A tyrosine on a strand of the target, a dynein light chain from Ochrophyta, meets phenylalanines from two different loops of the starting nanobody. The rest of the site is largely helical, mixing hydrophobic and charged side chains.

Target sequence: MNEDLPPISEKEMRKLMSKALIKHTDMPQEMATETLEVITMAVDKFLNNKNYEAASLLIKNTLDKKFGLTWHCAVGEGFGFDVTCQNRYLIYVFYGNVGVVCYKC

Starting nanobody: EVQLVESGGGLVQPGGSLTLSCAASGFSISFYVMAWYRQAPGKKRELVAGINNVLDTVYMDSVKGRFTISRDNAKNSVYLQMNSLRAEDTAVYYCATVKNPFSPLLGLPLEYLWGQGTLVTVSS

The two are predicted to dock like this:
Amino acid sequence: MNEDLPPISEKEMRKLMSKALIKHTDMPQEMATETLEVITMAVDKFLNNKNYEAASLLIKNTLDKKFGLTWHCAVGEGFGFDVTCQNRYLIYVFYGNVGVVCYKC
Amino acid sequence: EVQLVESGGGLVQPGGSLTLSCAASGFSISFYVMAWYRQAPGKKRELVAGINNVLDTVYMDSVKGRFTISRDNAKNSVYLQMNSLRAEDTAVYYCATVKNPFSPLLGLPLEYLWGQGTLVTVSS
Repeated sequence: MNEDLPPISEKEMRKLMSKALIKHTDMPQEMATETLEVITMAVDKFLNNKNYEAASLLIKNTLDKKFGLTWHCAVGEGFGFDVTCQNRYLIYVFYGNVGVVCYKC
Repeated sequence: EVQLVESGGGLVQPGGSLTLSCAASGFSISFYVMAWYRQAPGKKRELVAGINNVLDTVYMDSVKGRFTISRDNAKNSVYLQMNSLRAEDTAVYYCATVKNPFSPLLGLPLEYLWGQGTLVTVSS
């Protein structure tokens, strides 16, 4: 384990990290954590070729296995959405210009 | 394997310039905050500069106007341009990121991924 970092360093890092992440979620904290990890993995895999359809499929399939059927996912740049589905199963995040919404119906 | 590899360190005279590079492998930097830290002998490691995925930046006060952080997501790399170097800038420079980008929003401690470091010596 490295030595403690100065408090100002950690404060600045937290500020930078917070600016462009979760836009909205009603998920319980543990589900949100696992879903964010799935989203990060899938978008990282397909961002370079902008294969957002493949990213959304990977996210959806992984969430179906983890939390039961039936999940839906959209990944893209410059979209809006409105969905009415099960409460406590919605997350919407931004990674720069890329939006990701996941919800369960 | 997930790793960060720094390069570009060396010996430079005061007032000189140097460019550090950090190549990431095993993951894409596109959604991560990337940072440069430095550690002088006998001192604590400190944040020099950071850049997030939307190109917001932060700099420590003593390097503002002299150092510039940048990222090239297509090359999966981050850079530190250091100008007007001073003896006080002598340190091992580390490239870093935080493994879970959602740690601040989840109230979790920041867990860092570190490179091995590159030595910058500013001396006449």

Every structure and effect on binding here is computed, not measured. Each variant is compared with its parent, the best design so far. Substituted residues always belong to the binder, and numbering runs sequentially along each chain.

## Variant 1

The substitutions are valine 54 to leucine in CDR2, with valine 98 to isoleucine and proline 104 to asparagine in CDR3. Val54 grazes target Ala20, Val98 touches target Met17, and Pro104 rests on target Arg14 and Met17.

The variant is expected to bind on par with the parent, which stays. Leu54 reaches target Lys19, Ile98 adds target Met13, and Asn104 hydrogen-bonds to target Arg14. Extra contacts alone evidently need not improve a design.

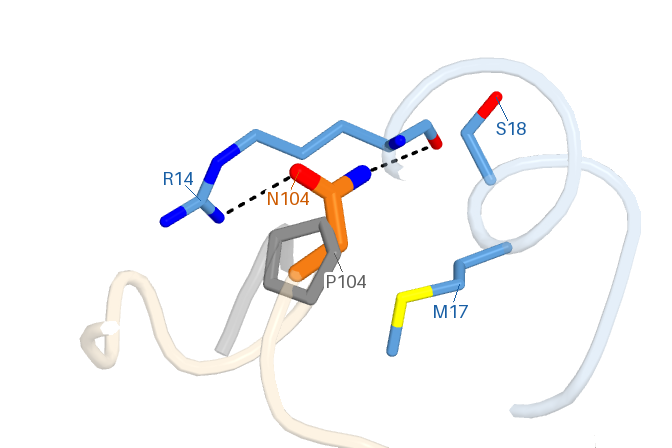
Proline 104 to asparagine beside target Arg14, Met17 and Ser18, with the old side chain gray, the new one orange and target residues blue. In every panel, a dashed line is a polar contact in that particular model; the text goes by what most predictions agree on, which may be fewer bonds.

## Variant 2

Serine 28 to aspartate and tyrosine 32 to threonine alter CDR1 residues with no steady partner. Aspartate 56 to serine alters a CDR2 residue that brushes target Leu16 and Lys19.

Set against the parent, the variant binds more weakly in the prediction and is dropped. It cannot be placed reliably, so contacts offer no explanation.

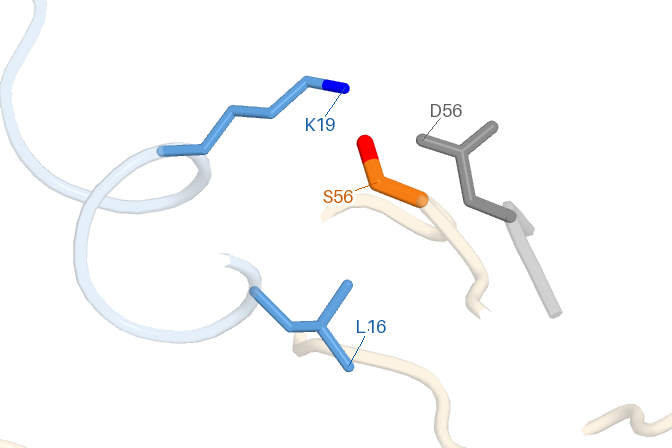
Aspartate 56 to serine, near target Leu16 and Lys19.

## Variant 3

This variant combines tyrosine 32 to arginine and valine 33 to glutamate in CDR1 with leucine 105 to threonine in CDR3. Tyr32 has no steady partner, Val33 lies against target Met13, Leu16 and Met17, and Leu105 against target Leu21 and Ile22.

With these substitutions, the binder is predicted to bind far more avidly, and it becomes the parent. Arg32 forms a salt bridge with target Asp44, whose backbone now hydrogen-bonds to that of binder Ser28. Glu33 keeps target Leu16 and Met17, and Thr105 keeps target Ile22. Anchoring CDR1 at Asp44 plausibly helps, though no substitution is tested alone.

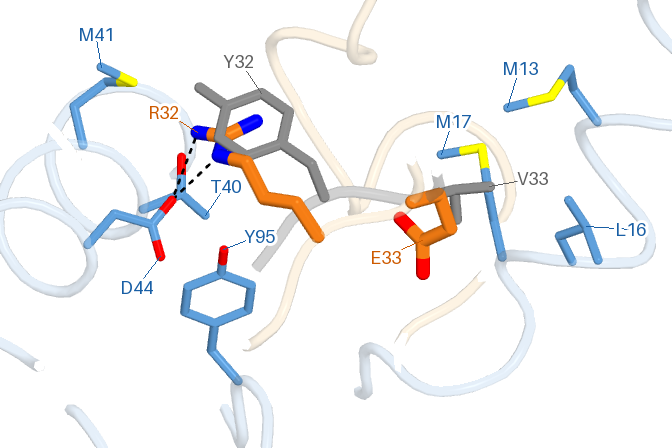
Valine 33 to glutamate and tyrosine 32 to arginine, with target Met13, Leu16, Met17 and Asp44.

## Variant 4

Threonine 57 to aspartate changes a CDR2 residue that skims target Leu16. Phenylalanine 102 to tryptophan enlarges a CDR3 ring nestled among target Ala20, Leu21, Ile22, Leu36, Thr40, Val93 and Tyr95.

For this pair, the model expects binding to fall, and the parent stays. Asp57 remains peripheral. Trp102 occupies the same pocket and hydrogen-bonds to target Thr40, but binder Asn100, Leu106 and Leu108 lose contacts, suggesting that the larger ring displaces its loop.

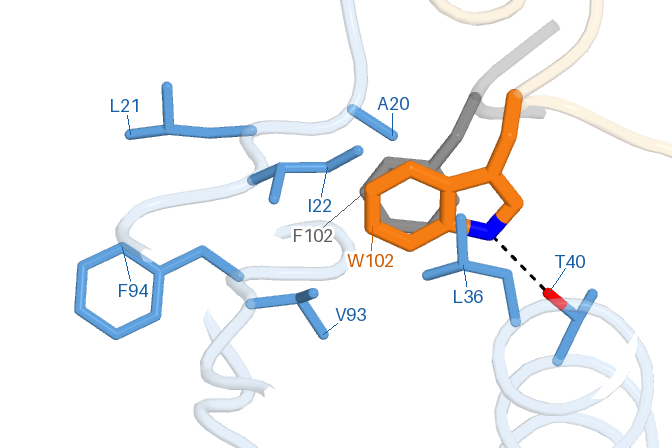
Phenylalanine 102 to tryptophan, among target Leu21, Ile22, Leu36, Thr40 and Val93.

## Variant 5

Valine 54 to glutamate comes with leucine 108 to isoleucine. Val54 has no steady contact in this parent, while Leu108, in CDR3, touches target Thr33 and hydrogen-bonds through its backbone to target Arg14.

The variant is expected to show stronger binding than the parent, and replaces it. Glu54 forms a salt bridge with target Lys19, while Ile108 keeps the backbone bond but leaves Thr33. Charge pairing is a likely contributor, though the two effects cannot be separated.

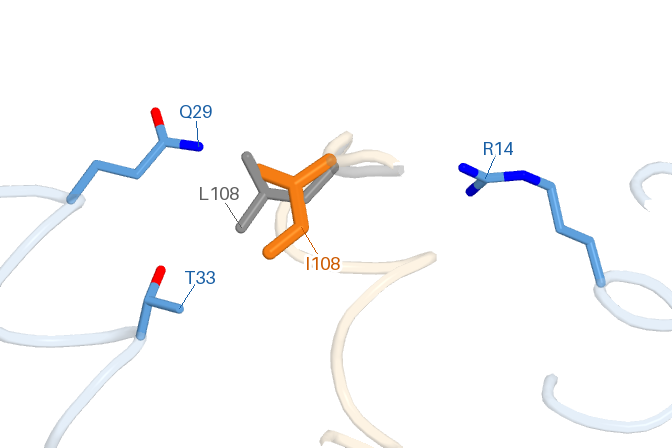
Leucine 108 to isoleucine, near target Arg14, Gln29 and Thr33.

## Variant 6

CDR3 receives proline 101 to glutamate, leucine 106 to histidine and leucine 110 to glycine. Pro101 sits on target Thr40 and Tyr95, Leu106 on target Ile22, Thr33 and Leu36, and Leu110 on target Glu10, Arg14 and Met17.

Compared with the parent, the variant has far weaker computed binding and is discarded. No dependable binding geometry emerges, probably because so much nonpolar packing is removed at once.

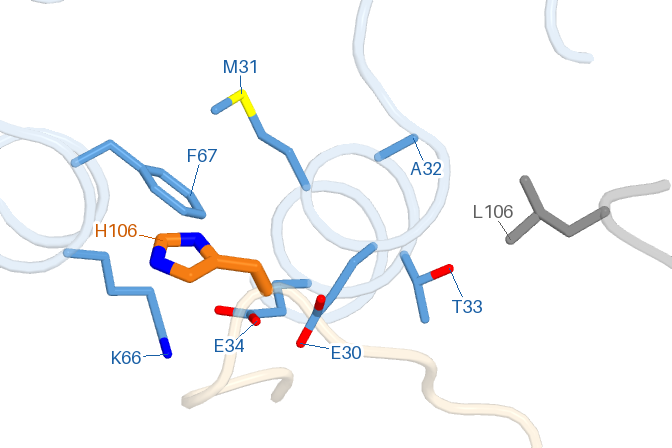
Leucine 106 to histidine, laid onto the parent's pose, near target Ala32, Thr33 and Glu34.

## Variant 7

Phenylalanine 27 to isoleucine in CDR1 joins asparagine 52 to isoleucine and valine 58 to asparagine in CDR2. Phe27 grazes target Asp44, Asn52 hydrogen-bonds to the backbone of target Leu16, and Val58 touches target Glu12 and Leu16.

With these changes, the binder may well bind far less avidly, the model suggests, so the parent stays. Its placement is uncertain, but isoleucine's side chain cannot supply the Asn52 hydrogen bond, which may be part of the cost.

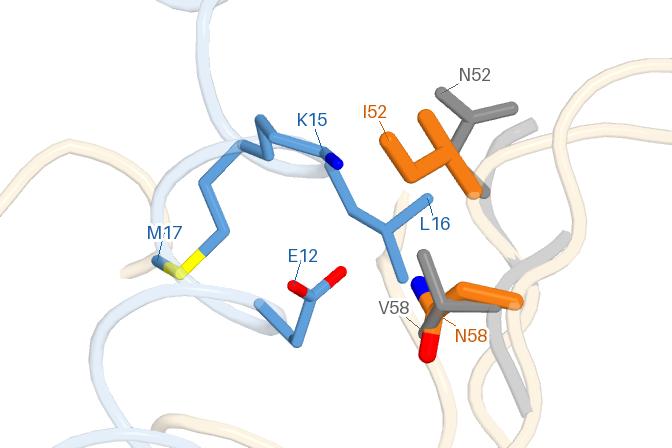
Asparagine 52 to isoleucine and valine 58 to asparagine, laid onto the parent's pose, near target Glu12 and Leu16.

## Variant 8

Glutamate 54 to leucine is paired with threonine 105 to leucine. Glu54 makes the salt bridge with target Lys19, and Thr105 in this parent touches target Ile22 and hydrogen-bonds to the backbone of target Ala20.

Here the model expects binding to fall sharply, and neither is kept. Leu54 still touches Lys19, and Leu105 spreads over target Ala20, Leu21 and Ile22. Both polar interactions are gone, and hydrophobic contact apparently cannot replace them.

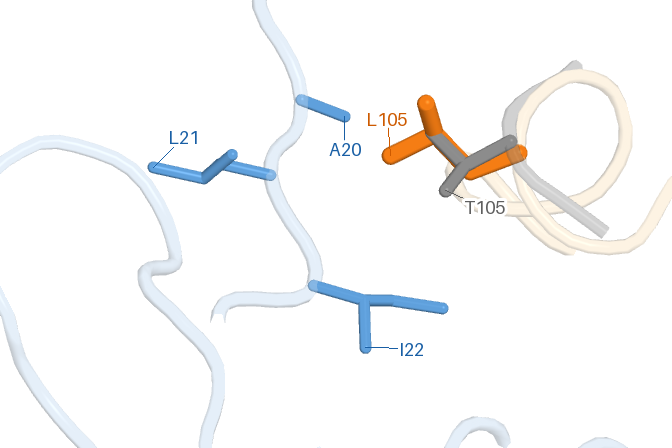
Threonine 105 to leucine, beside target Ala20, Leu21 and Ile22.

## Variant 9

The substitutions are phenylalanine 27 to methionine, phenylalanine 31 to tryptophan and isoleucine 51 to tyrosine. Phe27 and Ile51 only brush target Asp44 and Leu16, respectively, whereas Phe31 in CDR1 fits among target Val43, Leu47, Tyr95, Gly96 and Val98.

The variant is predicted to show far weaker binding, and the parent stays. No reliable complex results. Tryptophan may overfill the Phe31 pocket, or the other changes may disturb the nanobody's own packing.

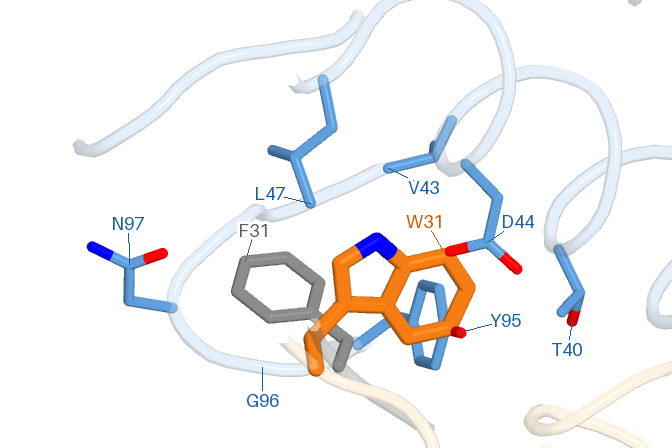
Phenylalanine 31 to tryptophan, laid onto the parent's pose, among target Val43, Leu47, Tyr95 and Gly96.

## Variant 10

This variant carries arginine 32 to glutamine, glycine 50 to leucine and proline 101 to leucine. Arg32 pairs with target Asp44, Gly50 in CDR2 skims target Leu16, and Pro101 rests on target Thr40 and Tyr95.

Against the parent, its modelled binding is far weaker, and it is dropped. With its position unresolved, the missing charge and the added bulk are both plausible causes.

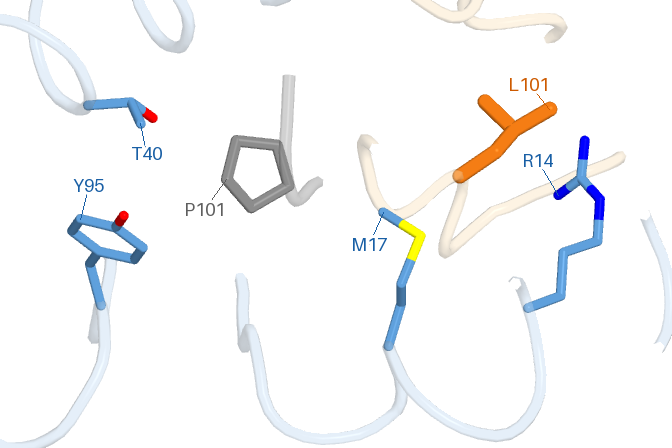
Proline 101 to leucine, laid onto the parent's pose, near target Thr40 and Tyr95.

## Variant 11

Proline 101 to leucine now comes with glutamate 33 to tyrosine. Pro101 contacts target Thr40 and Tyr95, and Glu33 lies along target Leu16 and Met17.

With this pair, the binder is expected to bind far less avidly, so the parent stays. Tyr33 keeps the same partners, and Leu101 adds target Val43 and backbone hydrogen bonds. However, the binder shifts, its Ser28 leaves target Asp44 and Leu47, and its Glu46 approaches the like-charged target Asp4. These costs may outweigh the local gains.

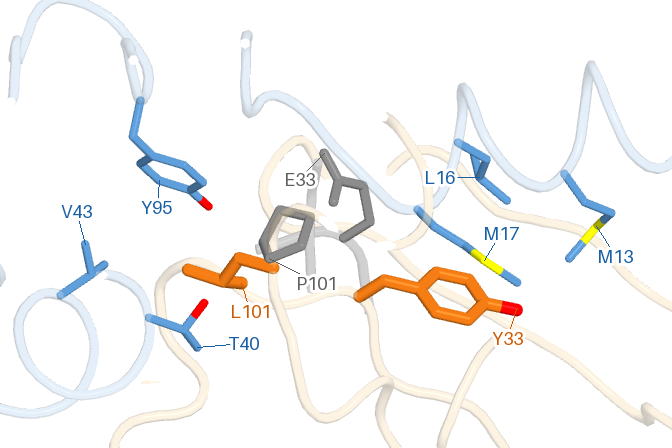
Proline 101 to leucine and glutamate 33 to tyrosine, with target Leu16, Met17, Thr40, Val43 and Tyr95.

## Variant 12

CDR3 takes proline 104 to leucine, glutamate 111 to arginine and tyrosine 112 to alanine. Pro104 touches target Arg14 and Met17, Glu111 sits near the like-charged target Glu37, and Tyr112 covers target Leu5.

For this set, the model expects binding to fall steeply, and none is kept. There is no trustworthy structure, but crowding at 104 or lost packing at 112 could outweigh any relief of repulsion.

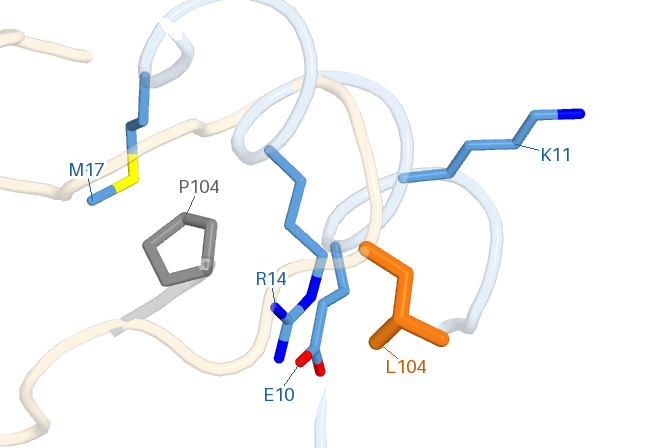
Proline 104 to leucine, laid onto the parent's pose, near target Arg14 and Met17.

## Variant 13

Asparagine 53 to glutamate in CDR2 accompanies lysine 99 to isoleucine and proline 104 to alanine in CDR3. Asn53 has no steady partner, Lys99 grazes target Thr40, and Pro104 rests on target Arg14 and Met17.

The variant is predicted to show stronger binding and becomes the parent. Glu53 reaches target Lys19, Ile99 stays marginal, and Ala104 keeps proline's partners. More negative charge beside that lysine may help, although credit belongs to the set.

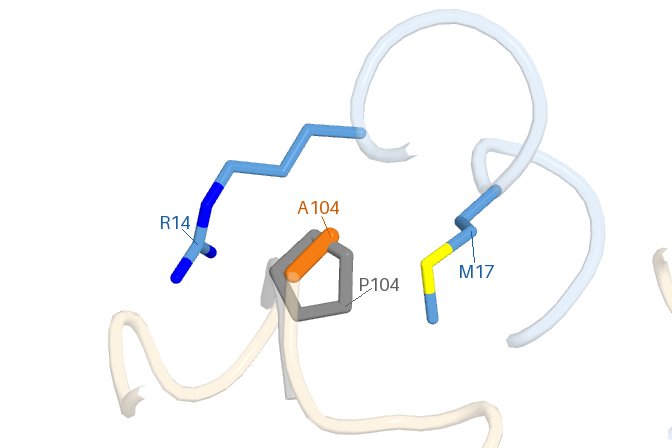
Proline 104 to alanine, beside target Arg14 and Met17.

## Variant 14

Glutamate 33 to methionine comes with leucine 110 to tryptophan. Glu33 touches target Leu16 and Met17, while Leu110 lies across target Glu10, Arg14 and Met17, its backbone hydrogen-bonded to Glu10.

Relative to the parent, computed binding is weaker, and the variant is set aside. Met33 trades target Met17 for Met13, and Trp110 adds target Leu5 and Met13. The backbone bonds from binder positions 108 and 110 disappear, perhaps because the bulky ring moves the loop.

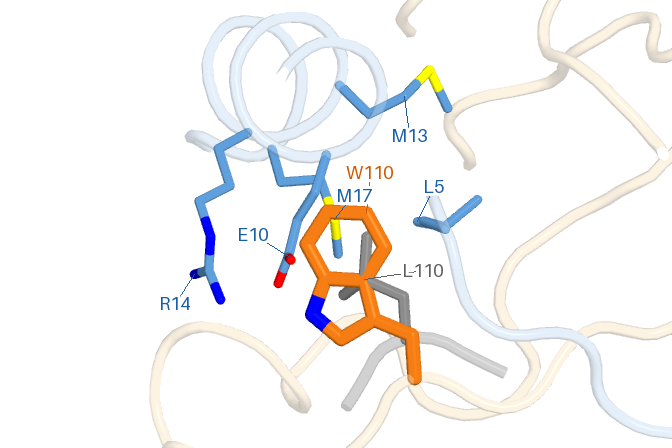
Leucine 110 to tryptophan, among target Leu5, Glu10, Met13, Arg14 and Met17.

## Variant 15

The substitutions are threonine 57 to tryptophan, proline 101 to leucine and glutamate 111 to lysine. Thr57 and Glu111 lightly touch target Leu16 and Asn2, respectively, and Pro101 sits on target Thr40 and Tyr95.

So altered, the binder is predicted to bind far less avidly, and the parent stays. Trp57 and Lys111 contribute little contact. Leu101 keeps proline's partners, but binder Phe102 loses target Tyr95 and binder Ala104 loses target Arg14 and Met17. Proline's rigidity may be what positions these neighbors.

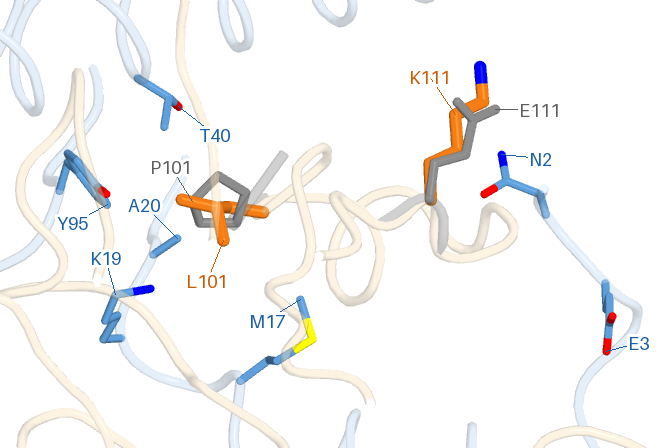
Proline 101 to leucine and glutamate 111 to lysine, with target Asn2, Thr40 and Tyr95.

## Variant 16

This variant has serine 28 to threonine, glutamate 53 to phenylalanine and isoleucine 108 to leucine. Ser28 touches target Leu47 and bonds backbone to backbone with target Asp44, Glu53 touches target Lys19, and the Ile108 backbone bonds to target Arg14.

The model expects binding to fall, so none carries forward. Thr28 still hydrogen-bonds to Asp44 but leaves target Leu47, Phe53 moves to target Gly96, and Leu108 keeps the backbone bond. Removing negative charge near Lys19 is one possible cause.

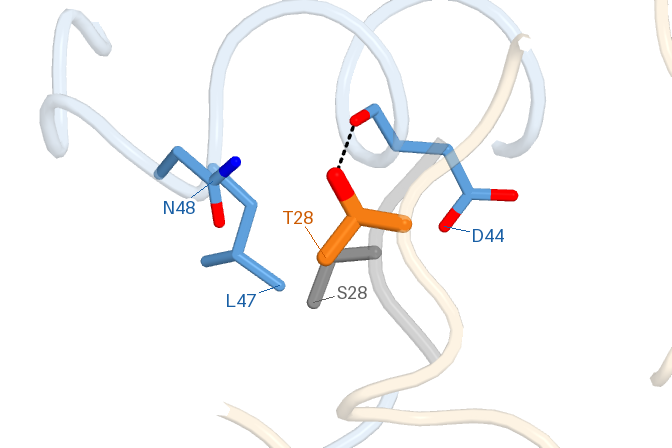
Serine 28 to threonine, near target Asp44, Leu47 and Asn48.

## Variant 17

Glutamate 33 to valine and threonine 105 to leucine restore starting residues, alongside isoleucine 108 to glycine. Glu33 touches target Leu16 and Met17, Thr105 bonds to the backbone of target Ala20, and the Ile108 backbone to target Arg14.

The variant is expected to show far weaker binding than the parent, which stays. Val33 adds target Met13, and Gly108 keeps the backbone bond. Leu105 loses the hydrogen bond and touches target Leu21, while binder Phe102 loses target Leu21 and Thr40. As in variant 8, this suggests a role for threonine without isolating it.

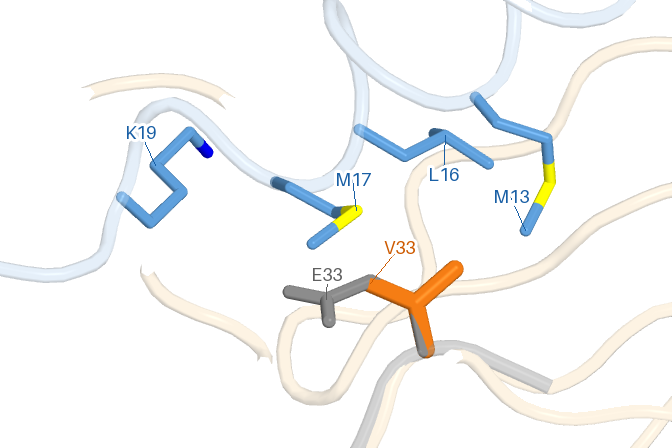
Glutamate 33 to valine, near target Met13, Leu16, Met17 and Lys19.

## Variant 18

Phenylalanine 31 to tyrosine is paired with glycine 107 to arginine. Phe31 sits among target Val43, Leu47, Tyr95, Gly96 and Val98, and Gly107 in CDR3 skims target Arg14.

Versus the parent, predicted binding is weaker, and the variant is dropped. Arg107 remains marginal. Tyr31 hydrogen-bonds to the backbone of target Asn97 but leaves target Val43 and Val98, so accommodating the hydroxyl may cost the ring its snug fit.

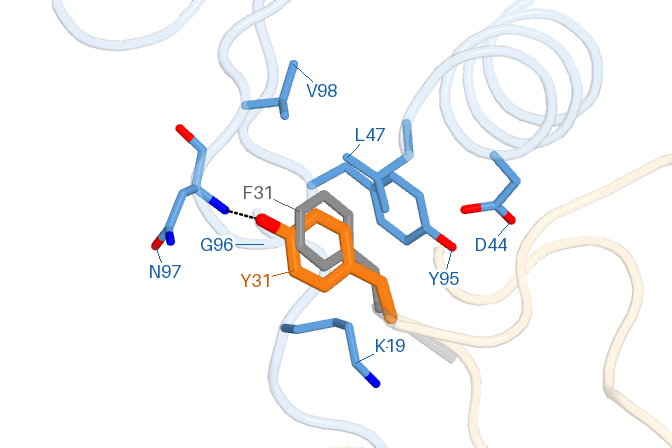
Phenylalanine 31 to tyrosine, among target Leu47, Tyr95, Gly96, Asn97 and Val98.

## What the target wants

The best design is variant 13, predicted to bind far better than the start. It carries Arg32, Glu33 and Thr105 from variant 3, Glu54 and Ile108 from variant 5, and its own Glu53, Ile99 and Ala104.

Final sequence: EVQLVESGGGLVQPGGSLTLSCAASGFSISFREMAWYRQAPGKKRELVAGINEELDTVYMDSVKGRFTISRDNAKNSVYLQMNSLRAEDTAVYYCATVINPFSATLGIPLEYLWGQGTLVTVSS

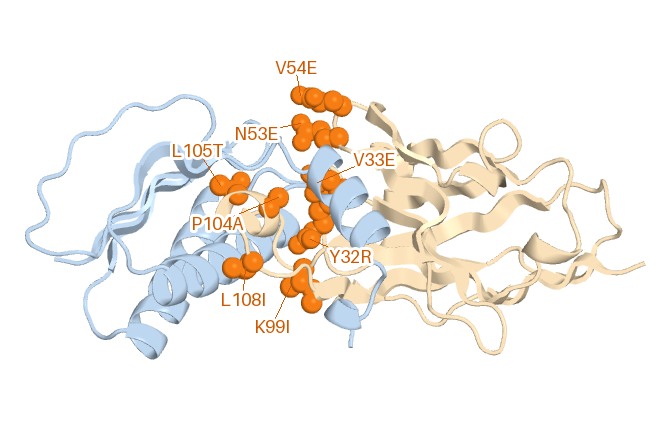
The final complex, with the target pale blue, the binder pale orange and side chains that differ from the start as orange spheres.

The predictions favor phenylalanines at binder positions 31 and 102, in the hydrophobic pockets adjoining target Tyr95, supported by proline at 101 and leucines at 106 and 110. Binder Tyr37, Tyr112 and Trp114 cover target Leu5, and a compact residue at 104 suits target Arg14 and Met17.

Around this core, they favor matched polar groups on the binder: arginine at 32 for target Asp44, glutamates at 53 and 54 near target Lys19, and Asn52 and Thr105 for the target backbone at Leu16 and Ala20. Glutamate at 33 also accompanies the better designs, though its contacts do not explain why.

Because substitutions come in groups, each preference is an inference. Taken together, the predictions argue against enlarging the pocket phenylalanines, replacing Pro101, trading polar partners for hydrophobic bulk, or adding contacts at the expense of existing backbone hydrogen bonds.